# Side-chain replacements in a minibinder against a Ryr domain protein

The target is a ryanodine receptor Ryr domain-containing protein, possibly just one domain of it. The site is a helical surface that combines small alanines and larger hydrophobic side chains with a few polar and charged ones. The binder is a 69-residue miniprotein that meets it mainly with β-strands.

Target sequence: MDDSKVEACARAAHEANRAYCIALGDHSQAPWDIAPEWQRHSVREGVRGALAGNSPEQSHDGWCRLKVAEGWAWGAVKDPEAKTHPCLVPYDALPPEHKAKDRLFLTVVRSVAAALGLPIQYAGGGHSVGVAPKASSISTSGFPAVKPTGDGG

Starting binder: MKKEDIELKFKNKINDKDKLFLVKYKGNALLFKYSDGEVYPIEEALKPSEISYEEIKELAKEIYKYFLD

Backbone model:
């Protein structure tokens, strides 16, 4: 896979997510060029998942699986010390704005990839590549003090 | 539709011929692409039900006019 094209996808997806978060009142995400390397690596892995054909649901489910493996559980408030997160619910139970972040990531990655001639493995192409829902992790991992809604839905 | 009611939140120049735009309009974020000389929406799930298809088409025209370069 062409690393420079993956990088372009990652940058675009990160900045689109940051802009979307700002539109929702969340200014906590750093610009791509000053984001920590672990975050940039995480976004690149999310790009690889998108190019392997992950659906928004598959991306979210993978993020949940990683968080659960790291000891996180559902909680009404995102709390990194308690390891609770309100989005640790099935995809169908996510609020629309969180589903939109997952779709935004995939749409941006695939739009950039198509424009750059980077192949995309479409649905019928087999199983999703391992769990790499980096976009979901990135969209939630940088929240310093966002008050989520209290409903577990 | 006024230019000042459209907030450009994100613009990505992929290359000379392809660009992405995220705009905020009526409190909603909408994703558009410029490709092949046209601006069009590319993510329907970001389109809230209170923004009509005709408004989406008008937004595309305003992006082309004011935000393309």
């Amino acid at each position: 896979m062409d690393d420079s094209k993956v990088e372009a996808c990652a940058r675009a997806a990160h900045e689109a997510n940051r802009a979307y978060c700002i539109a929702l009142g969340d200014h906590s995400q750093a610009p791509w060029d000053i984001a920590p390397e672990w975050q940039r690596h995480s976004v690149r892995e999310g790009v690889r998942g998108a190019l392997a054909g992950n659906s928004p649901e598959q991306s979210h489910d993978g993020w949940c699986r990683l968080k659960v493996a790291e000891g996180w559980a559902w909680g009404a408030v995102k709390d990194p010390e308690a390891k609770t997160h309100p989005c640790l619910v099935p995809y169908d139970a996510l609020p629309p704005e969180h589903k939109a972040k997952d779709r935004l990531f995939l749409t941006v990655v695939r739009s950039v990839a198509a424009a750059l001639g980077l192949p995309i493995q479409y649905a019928g192409g087999g199983h999703s590549v391992g769990v790499a829902p980096k976009a979901s992790s990135i969209s939630t991992s940088g929240f310093p003090a966002v008050k989520p809604t209290g409903d577990g839905g | 539709m006024k230019k000042e009611d459209i907030e450009l939140k994100f613009k990505n120049k992929i290359n000379d011929k392809d660009k992405l735009f995220l705009v905020k309009y009526k409190g909603n974020a909408l994703l558009f692409k410029y490709s092949d000389g046209e601006v069009y929406p590319i993510e329907e799930a970001l389109k809230p039900s209170e923004i009509s298809y005709e408004e989406i088409k008008e937004l595309a025209k305003e992006i082309y006019k004011y935000f393309l370069d």

All structures and binding effects here are inferred by computation, not observed. Each round makes replacements in the binder and compares the variant with the parent, the best design so far.

## Round 1: L46R

Binder L46 sits in a loop and only grazes target A100. Placed in the parent, L46R shifts predicted binding unfavorably. The binder settles into an altered position, with the arginine close to target R103, so repulsion between like charges is a likely cause.

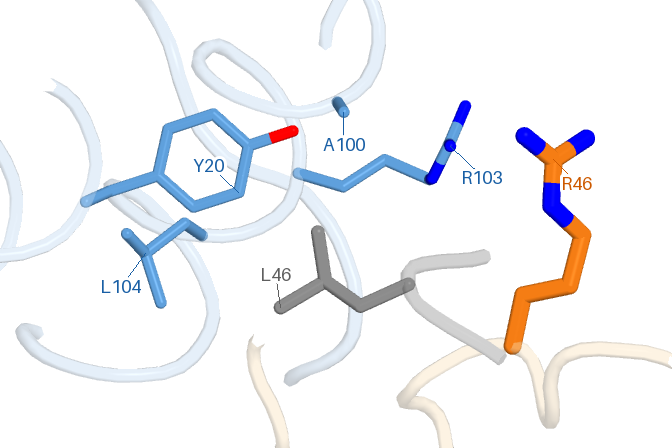
L46R near target Y20, A100, R103 and L104, with the old side chain gray, the new one orange and target residues blue. Only one of the repeated predictions is pictured each time, with dashes for its possible hydrogen bonds; some don't hold up in repeat predictions, and the text doesn't count them.

## Round 2: L22Y

Binder L22, on strand 2, packs against target A19 and Y20. Predicted binding after L22Y is much weaker. The variant has no reliable placement on the target, so there are no new contacts to read. A rigid ring with a polar hydroxyl may simply not fit where leucine does.

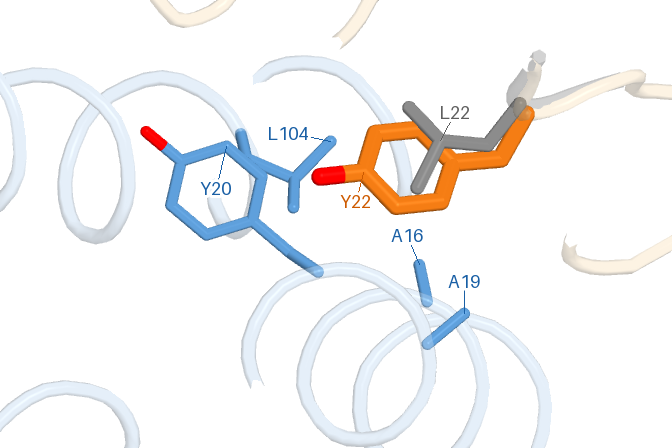
L22Y overlaid on the parent complex, with target A16, A19, Y20 and L104.

## Round 3: L20W/L22W

Both leucines belong to strand 2, L20 resting on target S111 and L22 on target A19 and Y20. Were the binder to take on L20W/L22W, the expected result would be a large loss of binding. No dependable complex emerges. The indoles probably hold the sheet off the helices, though either could be responsible.

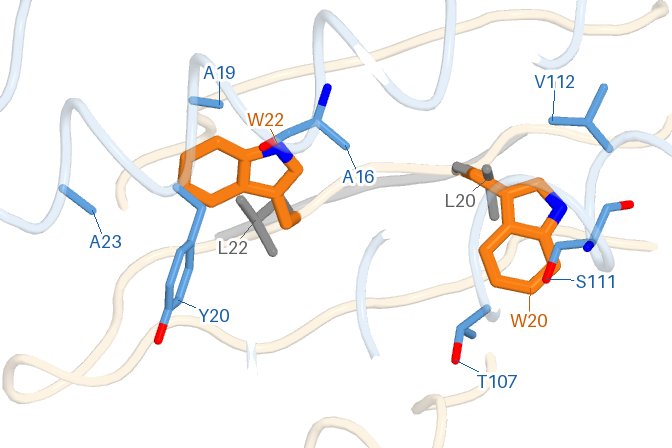
L20W/L22W overlaid on the parent complex, with target A16, A19, Y20, A23, T107, S111 and V112.

## Round 4: N12P

Binder N12, on strand 1, just brushes target A12. Once N12P is adopted, the binder is predicted to hold the target more loosely. The proline makes no lasting contact, the binder moves, and binder I14 and L31 lose target L116 and V108, respectively. Proline lacks an amide hydrogen and restricts the backbone, so it probably distorts the strand.

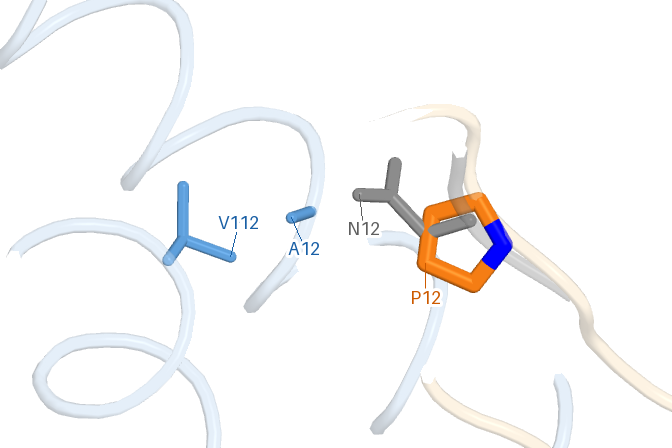
N12P with target A12 and V112.

## Round 5: F10D/A45E

Binder F10, on strand 1, covers target A12, E15 and A16, while A45, in the loop, packs on target R103. With F10D/A45E, the modelled binder holds the target far more loosely, and its placement is uncertain. Aspartate would trade a broad nonpolar face for a negative charge near target E15. Glutamate beside target R103 looks attractive on paper, but its own effect cannot be separated here.

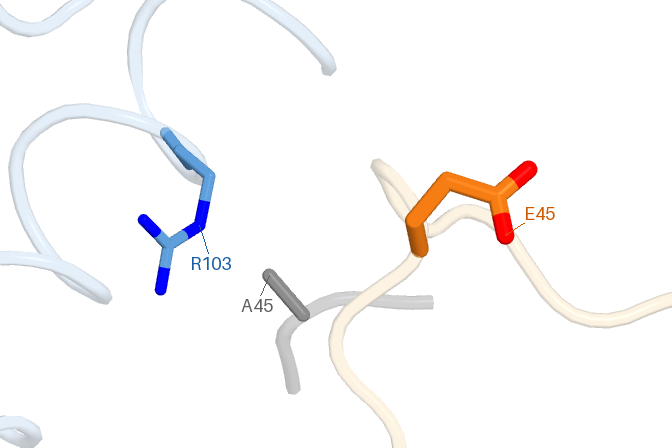
A45E overlaid on the parent complex, with target R103.

## Round 6: F10M

This round changes only F10, the binder ring lying over target A12, E15 and A16. Upon F10M, the complex is predicted to form less readily. No trustworthy binding geometry is found. Methionine is still hydrophobic, which suggests that this shallow patch also needs a flat, rigid shape.

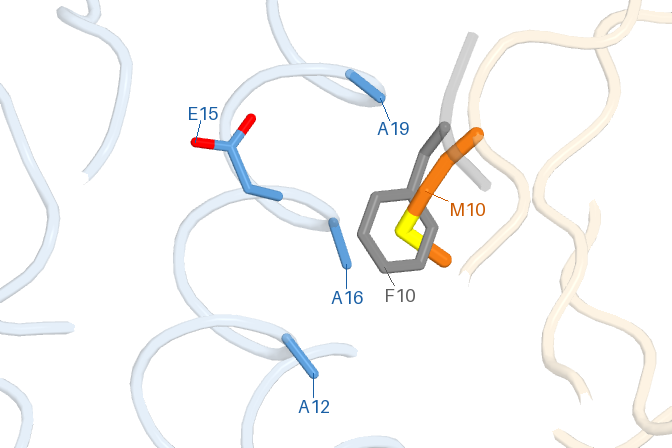
F10M with target A12, E15, A16 and A19.

## Round 7: F10R

Arginine now takes the place of the same ring over target A12, E15 and A16. In the parent, F10R shifts computed binding sharply for the worse. The binder finds no well-defined position. Any attraction to target E15 apparently cannot repay the cost of putting a flexible, charged side chain over alanine methyl groups.

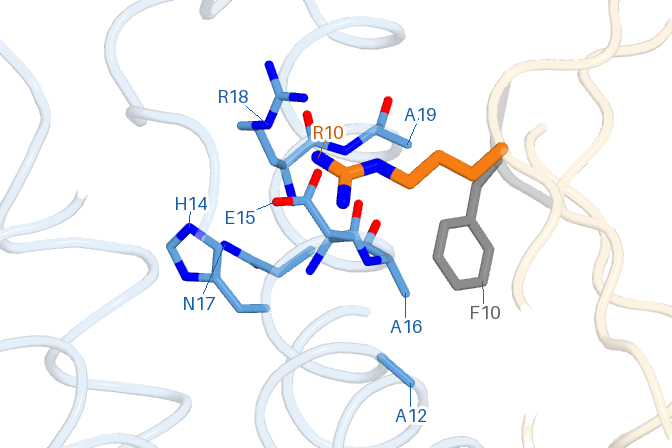
F10R overlaid on the parent complex, with target A12, H14, E15, A16, N17, R18 and A19.

## Round 8: L31G

Binder L31 projects from strand 3 onto target T107 and V108. Binding after L31G is predicted to be far weaker. The complex cannot be modelled with confidence. Glycine would leave a cavity in the interface, and it may also loosen the strand.

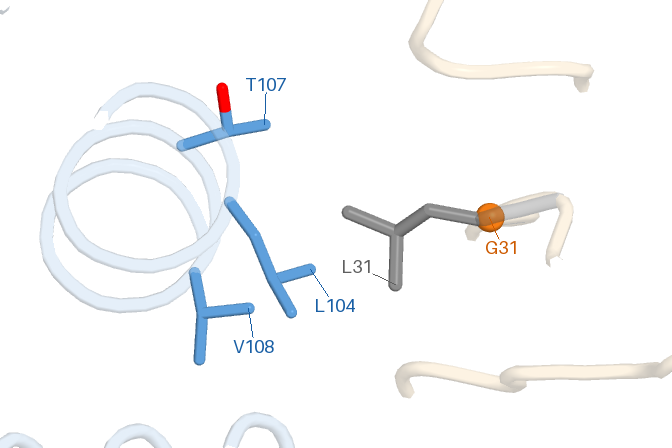
L31G overlaid on the parent complex, with target L104, T107 and V108.

## Round 9: E43D

Binder E43, on strand 4, both packs against target T107 and hydrogen-bonds to it. If the binder took on E43D, the predicted result would be a loss of binding. Aspartate keeps the packing but not the hydrogen bond. The charge is unchanged, so the likely problem is reach, the side chain being one methylene shorter.

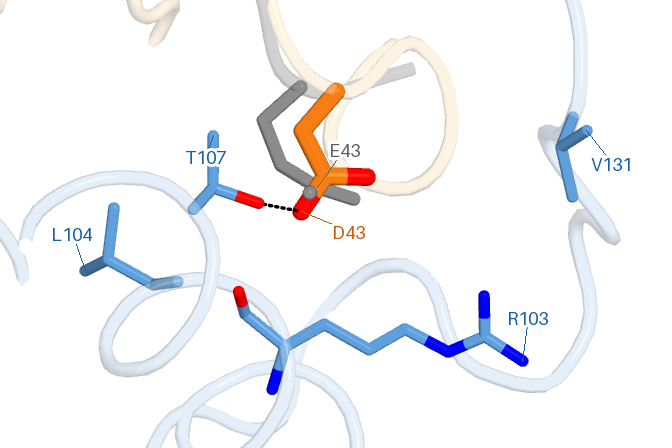
E43D, with the parent overlaid on the variant complex and target R103, L104, T107 and V131 drawn.

## Round 10: F10W/N12W

These are neighbors on one face of strand 1, F10 covering target A12, E15 and A16 and N12 skimming target A12. With F10W/N12W adopted, the binder is expected to grip the target more tightly. Binder W10 packs on target E15, A16 and A19, and binder W12 on target R11, A12 and E15.

The broad rings plausibly cover both the alanines and the aliphatic stems of the charged residues. Neither replacement is tested alone, so the credit belongs to the pair. This variant becomes the parent.

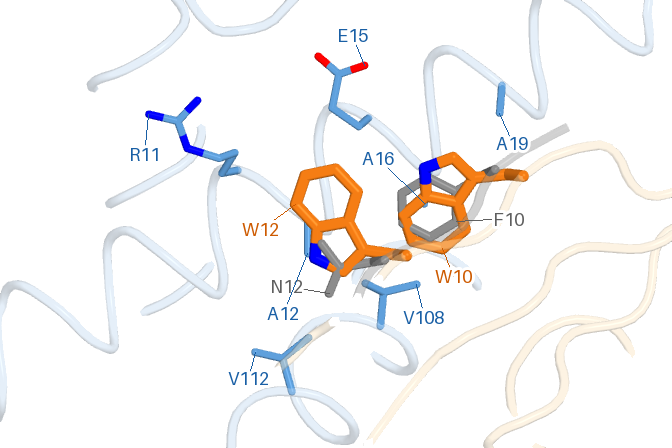
F10W/N12W with target R11, A12, E15, A16, A19, V108 and V112.

## Round 11: I14V/A29G

Binder I14, on strand 1, packs on target V112, A115 and L116, and A29, on strand 3, meets target Y20. Carrying I14V/A29G, the binder is predicted to bind much more loosely than the parent. Valine keeps the isoleucine's partners, but glycine has no stable contact, and binder K33 loses its hydrogen bond to the backbone of target S111. That casts suspicion on the glycine, although a smaller side chain at 14 may also contribute.

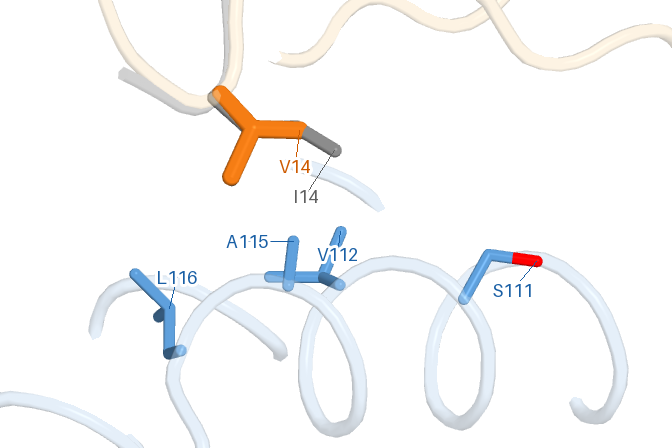
I14V with target S111, V112, A115 and L116.

## Round 12: I14W/L31V

In the parent, I14 lies against target V112, A115 and L116, and L31 against target L104, T107 and V108. Upon I14W/L31V, the modelled complex forms far less readily. Binder W14 retains target A115 and L116 but not V112, while V31 only grazes target L104 and T107.

The binder slides. Its W12 leaves target R11 and E15 for V112 and A115, and its K33 loses the bond to target S111. Extra bulk at one spot and too little at another probably unseat the sheet.

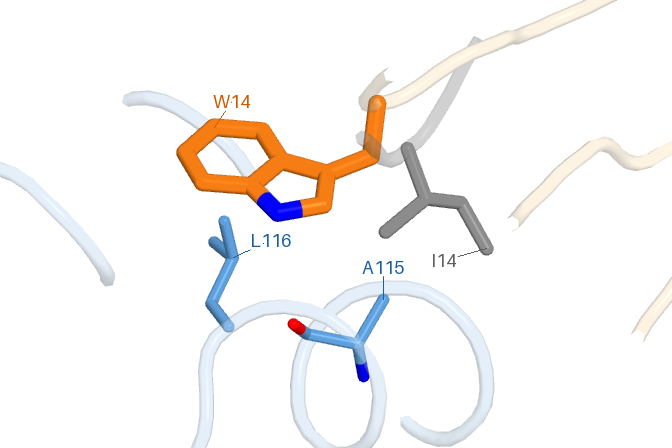
I14W, with the parent overlaid on the variant complex and target A115 and L116 drawn.

## Round 13: L20V/L22F

On strand 2, L20 contacts target S111, and L22 contacts target A19 and Y20. Introducing L20V/L22F moves predicted binding strongly in the unfavorable direction. The binder docks differently, with V20 making no persistent contact and F22 now on target S111 and V112. Every aromatic tried at binder position 22 accompanies a large predicted loss, suggesting limited room, though only tyrosine is tested alone.

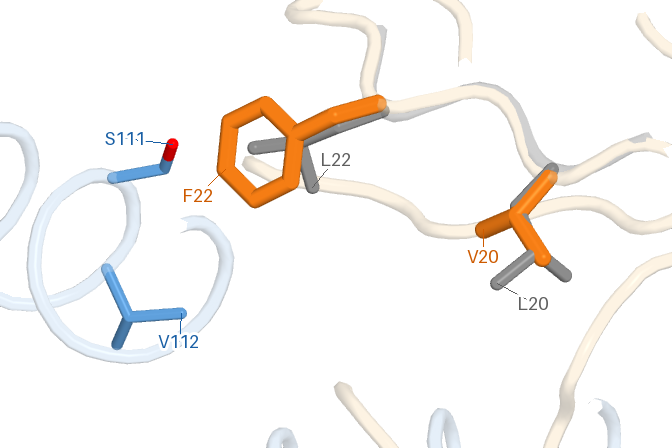
L20V/L22F, with the parent overlaid on the variant complex and target S111 and V112 drawn.

## Round 14: E44V

Binder E44, on strand 4, has no consistent contact with the target. Computed binding after E44V is stronger. The valine makes only glancing contact with target R103, and binder L46 exchanges target A100 for E97. These contacts do not readily explain the gain, though a β-branched residue may steady the strand ahead of the loop. E44V is carried into the parent.

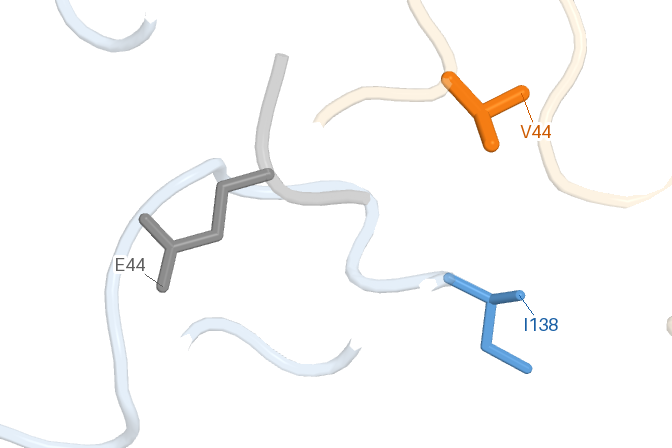
E44V, with the parent overlaid on the variant complex and target I138 drawn.

## Round 15: A29I

Binder A29 offers target Y20 just a methyl group from strand 3. Were the binder to take on A29I, the prediction would be an improvement in binding. Isoleucine keeps target Y20 and also reaches target L24, probably filling hydrophobic space that alanine leaves open. The gain comes despite binder E43 no longer packing on target T107, nor binder L46 on target Y20. A29I joins the parent.

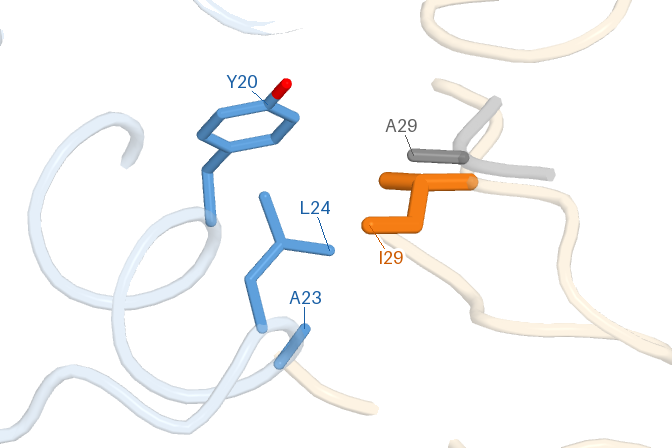
A29I with target Y20, A23 and L24.

## Round 16: L31H

Binder L31 nestles among target L104, T107 and V108. Once L31H is adopted, the binder is predicted to bind far more loosely, and no convincing complex is obtained. Burying a polar imidazole on this largely nonpolar patch is probably costly. Together with the glycine and valine variants, this suggests a need for both leucine's length and its hydrophobicity.

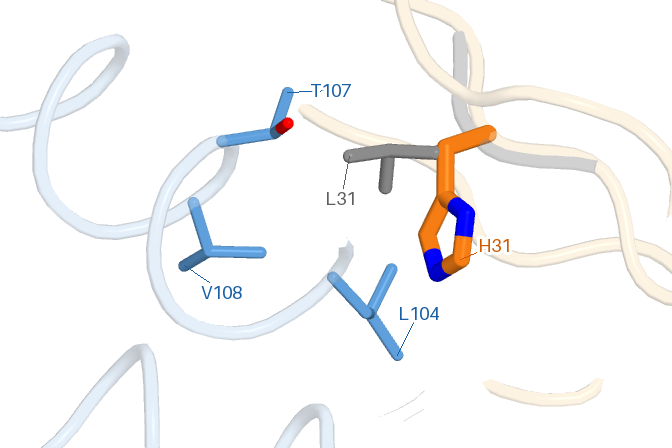
L31H overlaid on the parent complex, with target L104, T107 and V108.

## The final design

The best design overall is the round 15 variant, F10W/N12W/A29I/E44V. It is predicted to bind far better than the starting binder, and its interface is modelled with confidence.

Final binder: MKKEDIELKWKWKINDKDKLFLVKYKGNILLFKYSDGEVYPIEVALKPSEISYEEIKELAKEIYKYFLD

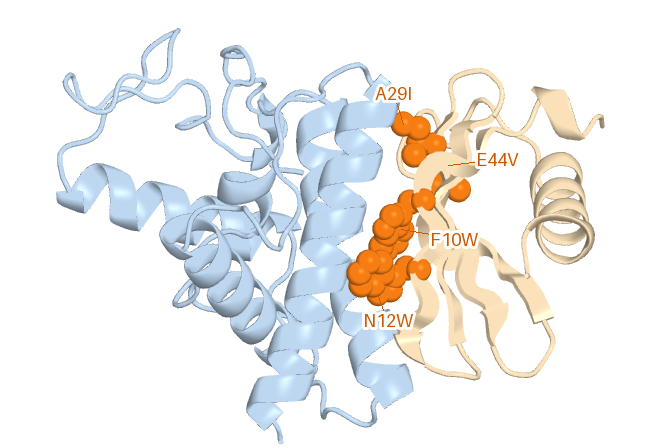
The final complex, with the target pale blue, the binder pale orange and side chains that differ from the start as orange spheres.

## What this target wants

The predictions favor broad aromatic rings over the shallow patch of target R11, A12, E15, A16 and A19, best supplied here by paired tryptophans at binder positions 10 and 12.

Elsewhere they favor medium-sized aliphatic side chains. Binder L22 fits against target A19, Y20 and L104, L31 against target L104, T107 and V108, and I29 against target Y20 and L24. Binder I14 on target V112, A115 and L116 and binder L20 on target S111 also seem worth keeping, though both are only ever changed in pairs.

Among polar contacts, the models prefer glutamate at binder position 43, long enough to hydrogen-bond to target T107 and, in the final design, form a salt bridge with target R103. Binder N15, K24 and K33 hydrogen-bond to the backbone of target A115, A23 and S111, respectively, but are untested. Valine is preferred to glutamate at binder position 44, for uncertain reasons.

On the binder, the predictions argue against charged or flexible side chains at 10, proline at 12, aromatics at 22, small or polar residues at 31, and arginine at 46, where it approaches target R103.